Designing a nanobody against ferrous iron transport protein A

The surface that this nanobody covers on bacterial ferrous iron transport protein A is built mainly from beta strands, and offers a tryptophan, several aliphatic side chains and a few polar groups. All structures and outcomes here are computed, with binding judged from modelled interfaces rather than measured.

Target sequence: MEGRVVLLNGDMVGVRLNDSSYSVFRMIDQLKQVPVEIGDSFIGSLSTTGPQLLLHCRTQQWVEVRIKLARSQIAAKTKRFIRSSTPRLAH

Starting nanobody: QVQLQESGGGLVQAGGSLRLSCAASGSTFNIKATTWYRQAPGKQREWVATMFSNGGTQYASSVEGRFTLSRDNAKNTVYLQMNSLKPEDTAVYYCNLYKDGRSYWGQGTQVTVSS

Co-folded model of the target and the binder:
């Protein structure tokens, strides 16, 4: 499954999936500095909550993440969820 | 320390088939993902397909329906079955293992598809 980055807040990433739903994950590998940008693609199990291993396509780096919100049909809920989360990378 | 051996590349006519192998040896415990990439001359290396440790597979849209991953756990080998080959599939194919936070790369195997 592929997700395209549409929202960013620190280490929180919101992606639009192939079925036009949305998922949100937190990057948890603090030793890697993967430069995530709007429009980037991630590949992996984006529709299952919990720990997942994703491929960041542009850098070809594997990123360990936690899927926080899976397959939300509502963009506003996805945006609100990301804004309410505390960024870990800011510290 | 894990080592990779890619094999199965060669010259084939368009519409033909090849099966690539990525054989892992050494410390093969806890491999989280096995991935095929390809690189044509003058192009960036592109992702082709991934098999995850749970057996799940994912394919690039350009190869989906034509390429199939499989594995033989007894041999620590992942296979890429490539059917309905096209000239645009011509590239060096690289295997990558993700293990213990690190990527391990093979040397590549050449696939050439003649029209």
């Amino acid at each position: 499954m592929e997700g395209r980055v549409v929202l960013l807040n620190g280490d929180m990433v919101g992606v639009r999936l192939n079925d036009s739903s949305y998922s949100v994950f937190r990057m948890i590998d603090q030793l890697k500095q993967v430069p995530v940008e709007i429009g980037d693609s991630f590949i992996g199990s984006l529709s299952t909550t919990g720990p997942q291993l994703l491929l960041h396509c542009r850098t070809q780096q594997w990123v360990e993440v936690r899927i926080k919100l899976a397959r939300s049909q509502i963009a506003a809920k996805t945006k609100r969820f990301i804004r309410s989360s505390t960024p870990r990378l800011a510290h | 320390q894990v080592q990779l051996q890619e094999s199965g590349g060669g010259l084939v006519q368009a519409g033909g088939s090849l099966r690539l192998s990525c054989a892992a040896s050494g410390s093969t415990f806890n491999i989280k993902a096995t991935t095929w990439y390809r690189q044509a001359p003058g192009k960036q290396r592109e992702w082709v397909a991934t098999m995850f440790s749970n057996g799940g597979t994912q394919y690039a849209s350009s190869v989906e329906g034509r390429f199939t991953l499989s594995r033989d756990n007894a041999k620590n080998t992942v296979y890429l079955q490539m059917n309905s080959l096209k000239p645009e599939d011509t590239a060096v194919y690289y295997c990558n293992l993700y293990k213990d936070g690190r990527s391990y790369w093979g040397q590549g195997t050449q696939v050439t598809v003649s029209s």

Residues are numbered sequentially along each chain, not by an antibody scheme. At the start, the binder's Ala33, Thr50, Phe52 and Tyr98 surround the target's Trp62. In the binder's framework, Trp47 rests on target Ile43 and Leu55, while Tyr37 and Arg45 meet target Gln60. Each round mutates the template, meaning the best design so far, and is compared with it.

Round 1. G101P+S103D likely makes a poorer binder than the template, by prediction. In the binder's CDR3, Gly101 makes a backbone hydrogen bond to target Lys32, and Ser103 grazes target Trp62. The variant cannot be placed reliably on the target. Proline restricts the backbone and aspartate adds charge near an aromatic ring, so either could be responsible.

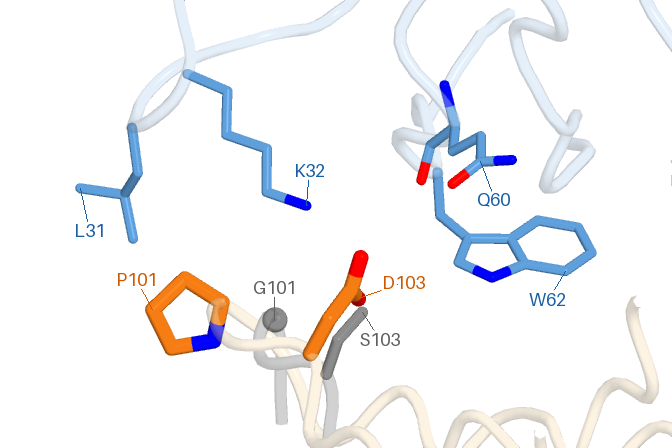
G101P and S103D near target Leu31, Lys32, Gln60 and Trp62, with old side chains gray, new ones orange and target residues blue. These views use one predicted model apiece and draw its polar contacts as dashes; only those that persist from model to model count as bonds in the text.

Round 2. With N30V in place, the target is predicted to be engaged less well than by the template. The binder's Asn30, in CDR1, has no persistent contact with the target, yet valine there leaves the binding mode uncertain. The contacts do not explain this result.

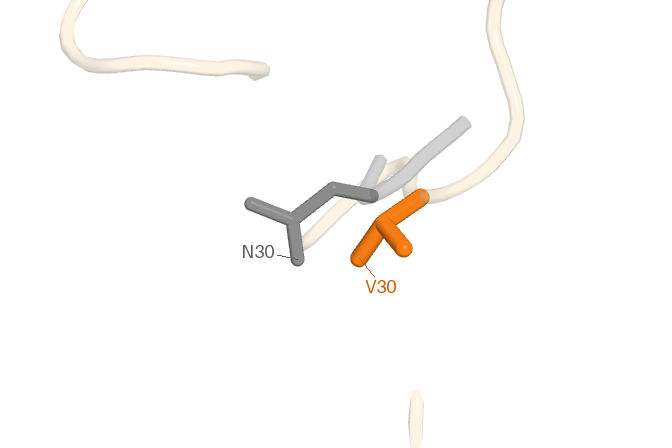
N30V, with no target residue close enough to draw.

Round 3. Under F52P+S103N, predicted binding is worse. The binder's Phe52, in CDR2, lies against target Trp62, which Ser103 only brushes, and the variant has no dependable docked position. Proline removes an aromatic partner and may distort the loop, although its effect cannot be separated from that of the asparagine.

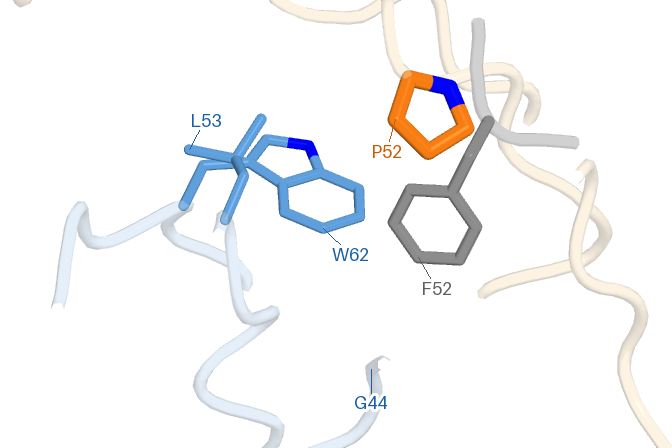
F52P beside target Gly44, Leu53 and Trp62.

Round 4. Calculations indicate that Y98F disfavors complex formation. The binder's Tyr98, in CDR3, sits against target Leu53 and Trp62 and hydrogen bonds to target Lys32. Phenylalanine keeps the ring, but the complex is no longer well defined. Since only the hydroxyl is removed, that group appears to matter in this template.

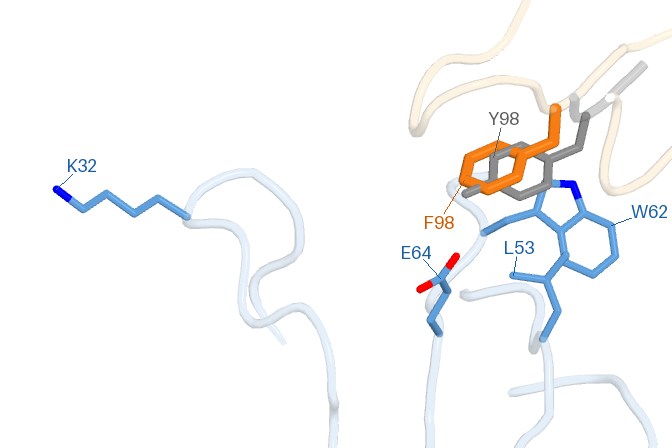
Y98F among target Lys32, Leu53, Trp62 and Glu64.

Round 5. Following Q58Y+Y98R, predicted binding is reduced. The binder's Gln58, in CDR2, lies across target Met1, Ile43 and Gly44, hydrogen bonding to the backbone of Met1 and Gly44. No clear arrangement emerges for the variant. Tyrosine may be too bulky at 58, while arginine at 98 trades an aromatic ring for a positive charge near target Lys32.

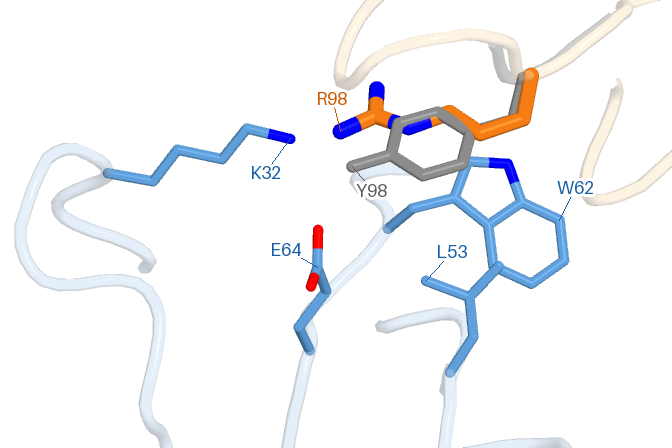
Y98R laid onto the template's pose, with target Lys32, Leu53, Trp62 and Glu64.

Round 6. T35K+Y98F is flagged for a predicted loss of affinity. The binder's Thr35, in CDR1, just reaches target Trp62, and lysine puts a long, charged chain there. The variant's placement is unresolved, but Y98F alone already has that effect, so little can be concluded about the lysine.

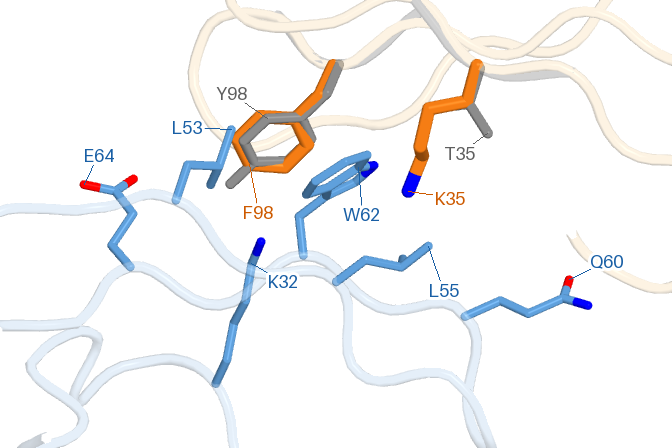
T35K and Y98F laid onto the template's pose, with target Lys32, Leu53, Leu55, Gln60, Trp62 and Glu64.

Round 7. Q58K is expected to give a poorer binder than the template. Lysine replaces the neutral amide that bonds to the backbone of target Met1 and Gly44, and the variant finds no convincing fit. A positive charge is plausibly unwelcome against the nonpolar side chains of target Met1 and Ile43.

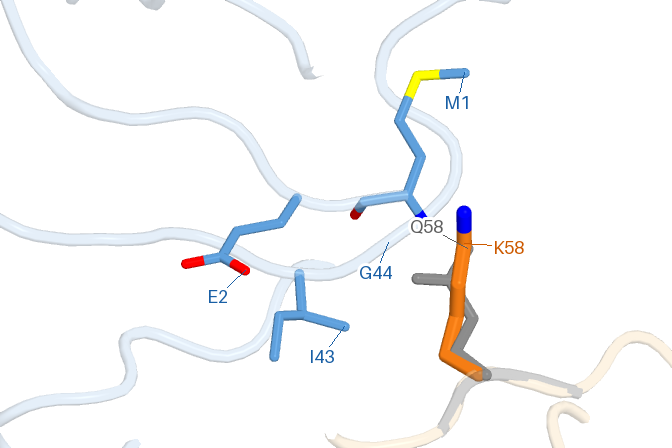
Q58K laid onto the template's pose, with target Met1, Glu2, Ile43 and Gly44.

Round 8. With F52Y+Q58A in place, modelled engagement of the target is worse than the template's. Tyrosine adds a hydroxyl to the ring beside target Trp62, while alanine is probably too short to cover target Met1, Ile43 and Gly44 as glutamine does. The modelled complex is unreliable, and either mutation could be the cause.

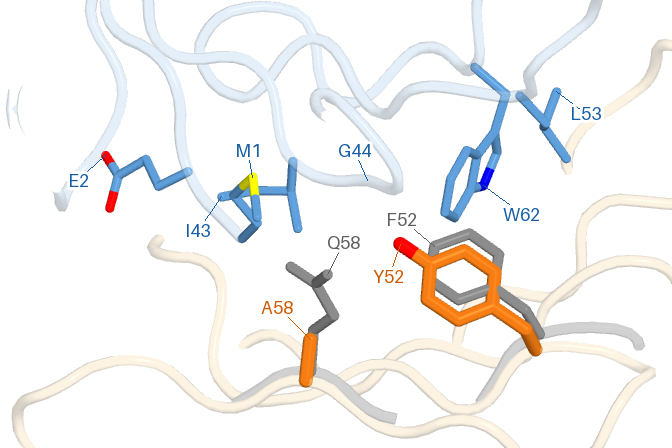
F52Y and Q58A near target Met1, Glu2, Ile43, Gly44, Leu53 and Trp62.

Round 9. Under F52W+Q58M, predicted binding is far better. Where Phe52 meets only target Trp62, the binder's new Trp52 also reaches Ile43 and Gly44 and hydrogen bonds to the backbone of Leu53. Indole offers both a broader face and an NH donor, which phenylalanine lacks. The binder's Met58 gives up glutamine's hydrogen bonds and lies against target Met1, Glu2 and Ile43, so those bonds appear dispensable in this combination. The gain belongs to the pair, and both mutations enter the template.

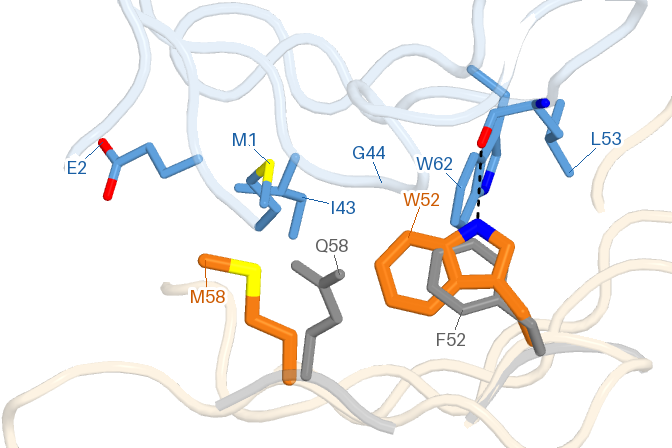
F52W and Q58M with target Met1, Glu2, Ile43, Gly44, Leu53 and Trp62.

Round 10. Calculations indicate that K32R+G101K favors complex formation. In the current template, the binder's Lys32, in CDR1, touches target Leu53 and forms a salt bridge with Glu64, and arginine keeps both interactions. The binder's Lys101 lightly contacts target Asp29 and Glu64, while the hydrogen bonds from binder positions 98 and 101 to the target's Lys32 disappear. Added positive charge near these acidic residues may outweigh that loss, though neither mutation is tested alone. Both are carried forward.

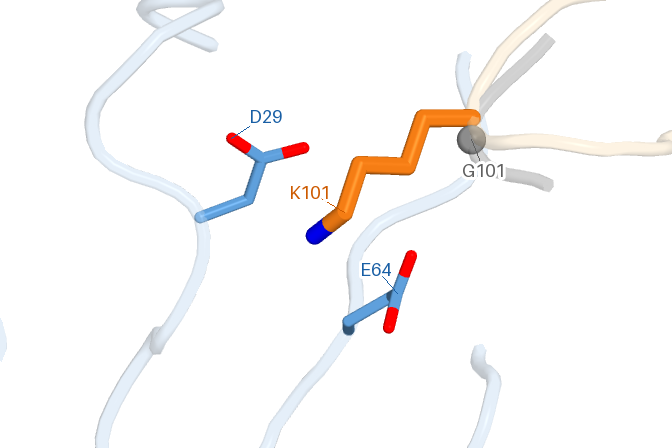
G101K near target Asp29 and Glu64.

Round 11. Following T50Y+Y98M, predicted binding is greatly reduced. The binder's Thr50, in CDR2, abuts target Trp62, while Tyr98 covers Leu53 and Trp62 and at this stage hydrogen bonds to Glu64. The variant has no settled orientation on the target. Tyrosine may crowd position 50, and methionine supplies neither ring nor hydroxyl at 98.

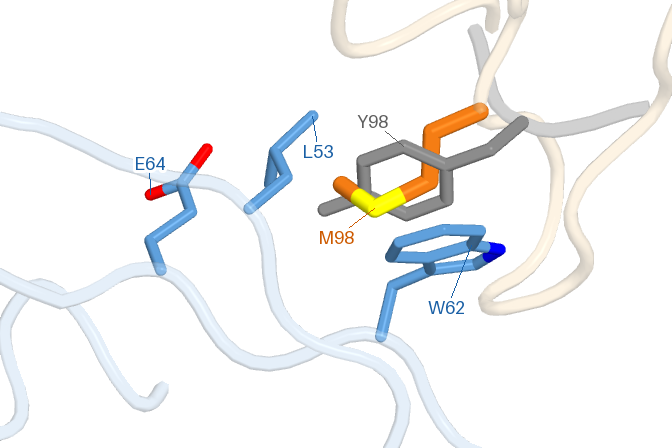
Y98M with target Leu53, Trp62 and Glu64.

Round 12. F29G is flagged as probably neutral for predicted affinity. Neither phenylalanine nor glycine at this CDR1 position of the binder makes lasting contact with the target, which is consistent with so little change. The template keeps Phe29.

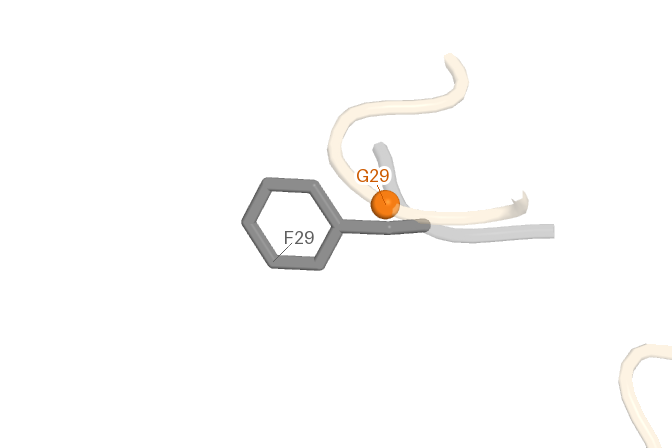
F29G, with no target residue within drawing range.

Round 13. R102I is expected to bind on par with the template. Although it neighbors Lys101 in CDR3, the binder's Arg102 has no regular partner on the target, and nor does isoleucine. Charge at this position seems to contribute little, and the template is unchanged.

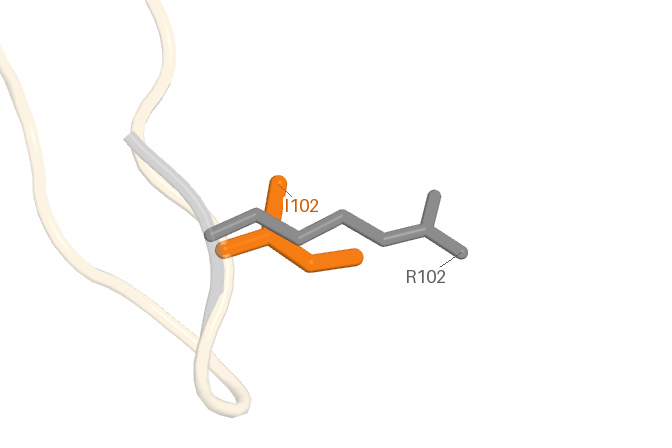
R102I, with no target residue near enough to show.

Round 14. With G56I in place, the target is predicted to be engaged better than by the template. The binder's Gly56, in CDR2, makes no sustained contact, whereas isoleucine skims target Ser45. Nearby, the binder's Met58 gains contact with target Gly44. The benefit may therefore come partly from seating a neighbor more snugly. Ile56 joins the template.

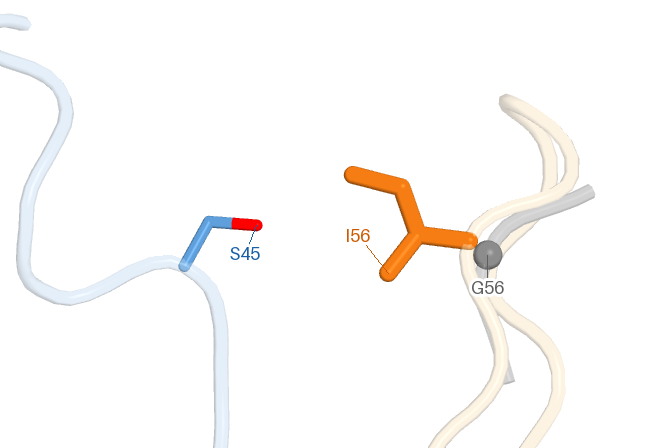
G56I beside target Ser45.

Round 15. Under W52T, predicted binding is far worse. The binder's Trp52 spans target Ile43, Gly44, Leu53 and Trp62 and bonds to the Leu53 backbone. Threonine maintains none of these contacts, and the binder's Met58 also loses touch with target Met1. This single mutation suggests that the indole anchors the region and helps to position its neighbor.

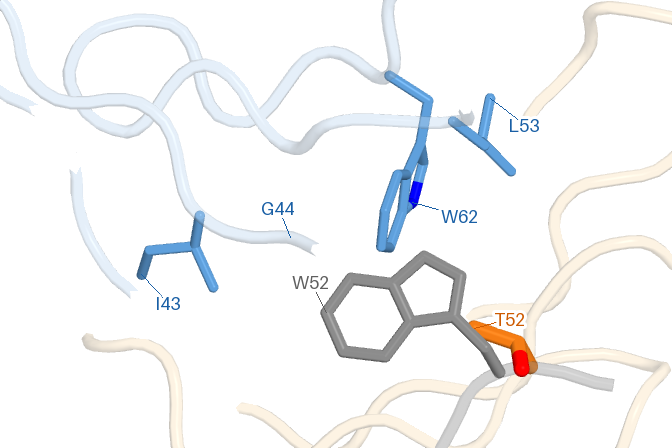
W52T with target Ile43, Gly44, Leu53 and Trp62.

Round 16. Calculations indicate that Y98E+S103L strongly disfavors complex formation. Glutamate replaces the binder's ring on target Leu53 and Trp62 with a negative charge close to Glu64, while leucine enlarges a residue that scarcely meets Trp62. The variant cannot be docked with confidence. Lost packing and charge repulsion are plausible causes, but leucine may also contribute.

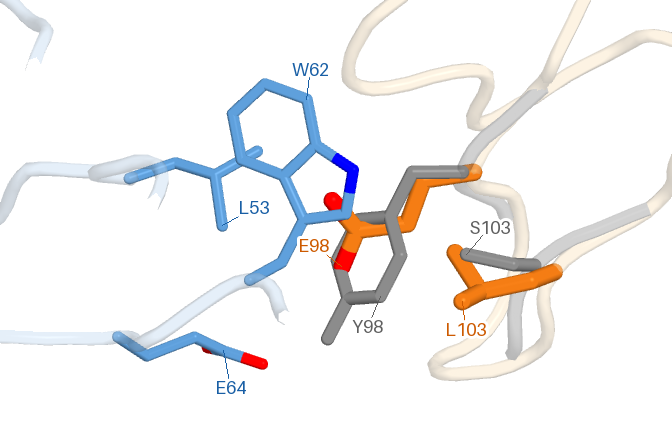
Y98E and S103L laid onto the template's pose, with target Leu53, Trp62 and Glu64.

Round 17. Following Y98V, predicted binding is sharply reduced, and the binding mode becomes indeterminate. Valine is nonpolar but probably too short to span target Leu53 and Trp62 as the binder's tyrosine does. Together with Y98F, this suggests that hydrophobicity alone is insufficient at position 98.

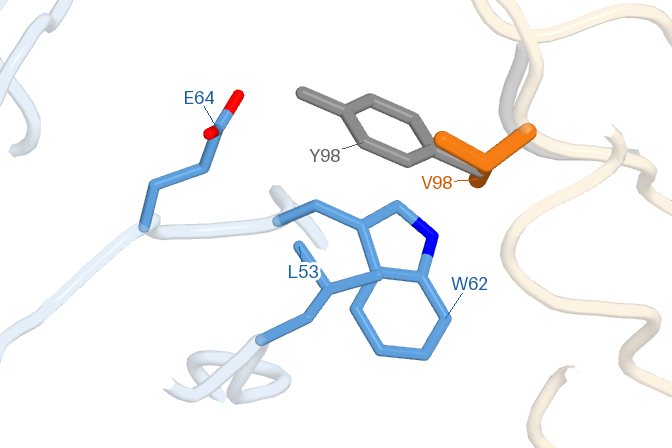
Y98V laid onto the template's pose, with target Leu53, Trp62 and Glu64.

Round 18. A33W+M58W is flagged for a large predicted loss of affinity. The binder's Ala33, in CDR1, fits against target Trp62, and Met58 lies over Met1, Ile43 and Gly44. With tryptophan at both positions, no trustworthy complex emerges. Crowding at either site is a reasonable explanation.

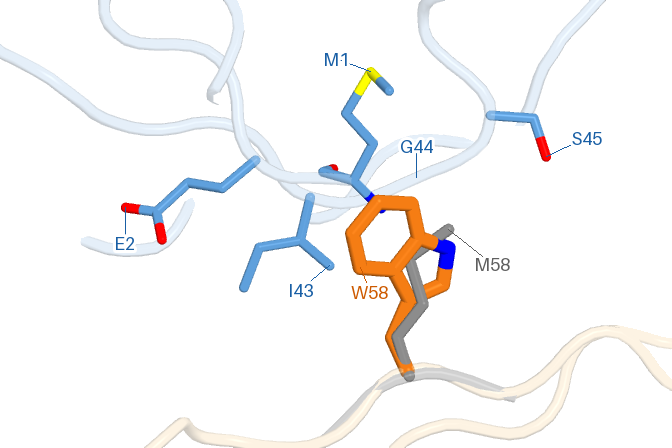
M58W laid onto the template's pose, with target Met1, Glu2, Ile43, Gly44 and Ser45.

The best design overall is the template from round 14, carrying K32R+F52W+G56I+Q58M+G101K. Its interface is confidently modelled, and it is predicted to bind far better than the starting nanobody.

Final nanobody: QVQLQESGGGLVQAGGSLRLSCAASGSTFNIRATTWYRQAPGKQREWVATMWSNGITMYASSVEGRFTLSRDNAKNTVYLQMNSLKPEDTAVYYCNLYKDKRSYWGQGTQVTVSS

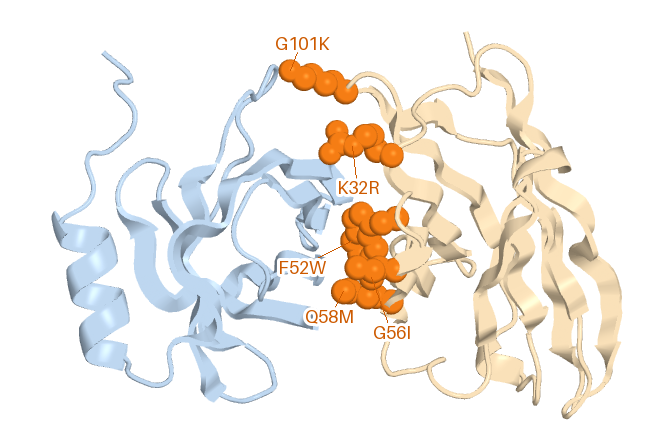
The whole final complex, with the target pale blue, the binder pale orange and side chains that differ from the start as orange spheres.

Against this target, the predictions favor aromatic coverage of its Trp62 and Leu53. At binder position 52 they favor tryptophan, which also reaches target Ile43 and Gly44 and bonds to the backbone. At 98 they favor tyrosine, since every variant replacing it fares worse. Alongside these, the preferred binder residues are a flexible, nonpolar Met58 over target Met1, Ile43 and Gly44, and Ile56 near target Ser45. The positive pair of Arg32 and Lys101 suits the acidic edge around target Glu64 and Asp29. The binder's Tyr37, Arg45 and Trp47 retain their framework contacts, but are never varied.

The predictions argue against shrinking binder positions 52 or 98, placing lysine at 58, or putting valine at 30. More tentatively, because these mutations come only in pairs, they discourage proline at 52 or 101 and bulky rings at 33, 50 or 58, where the small Ala33 and Thr50 and the slender Met58 already fit the target.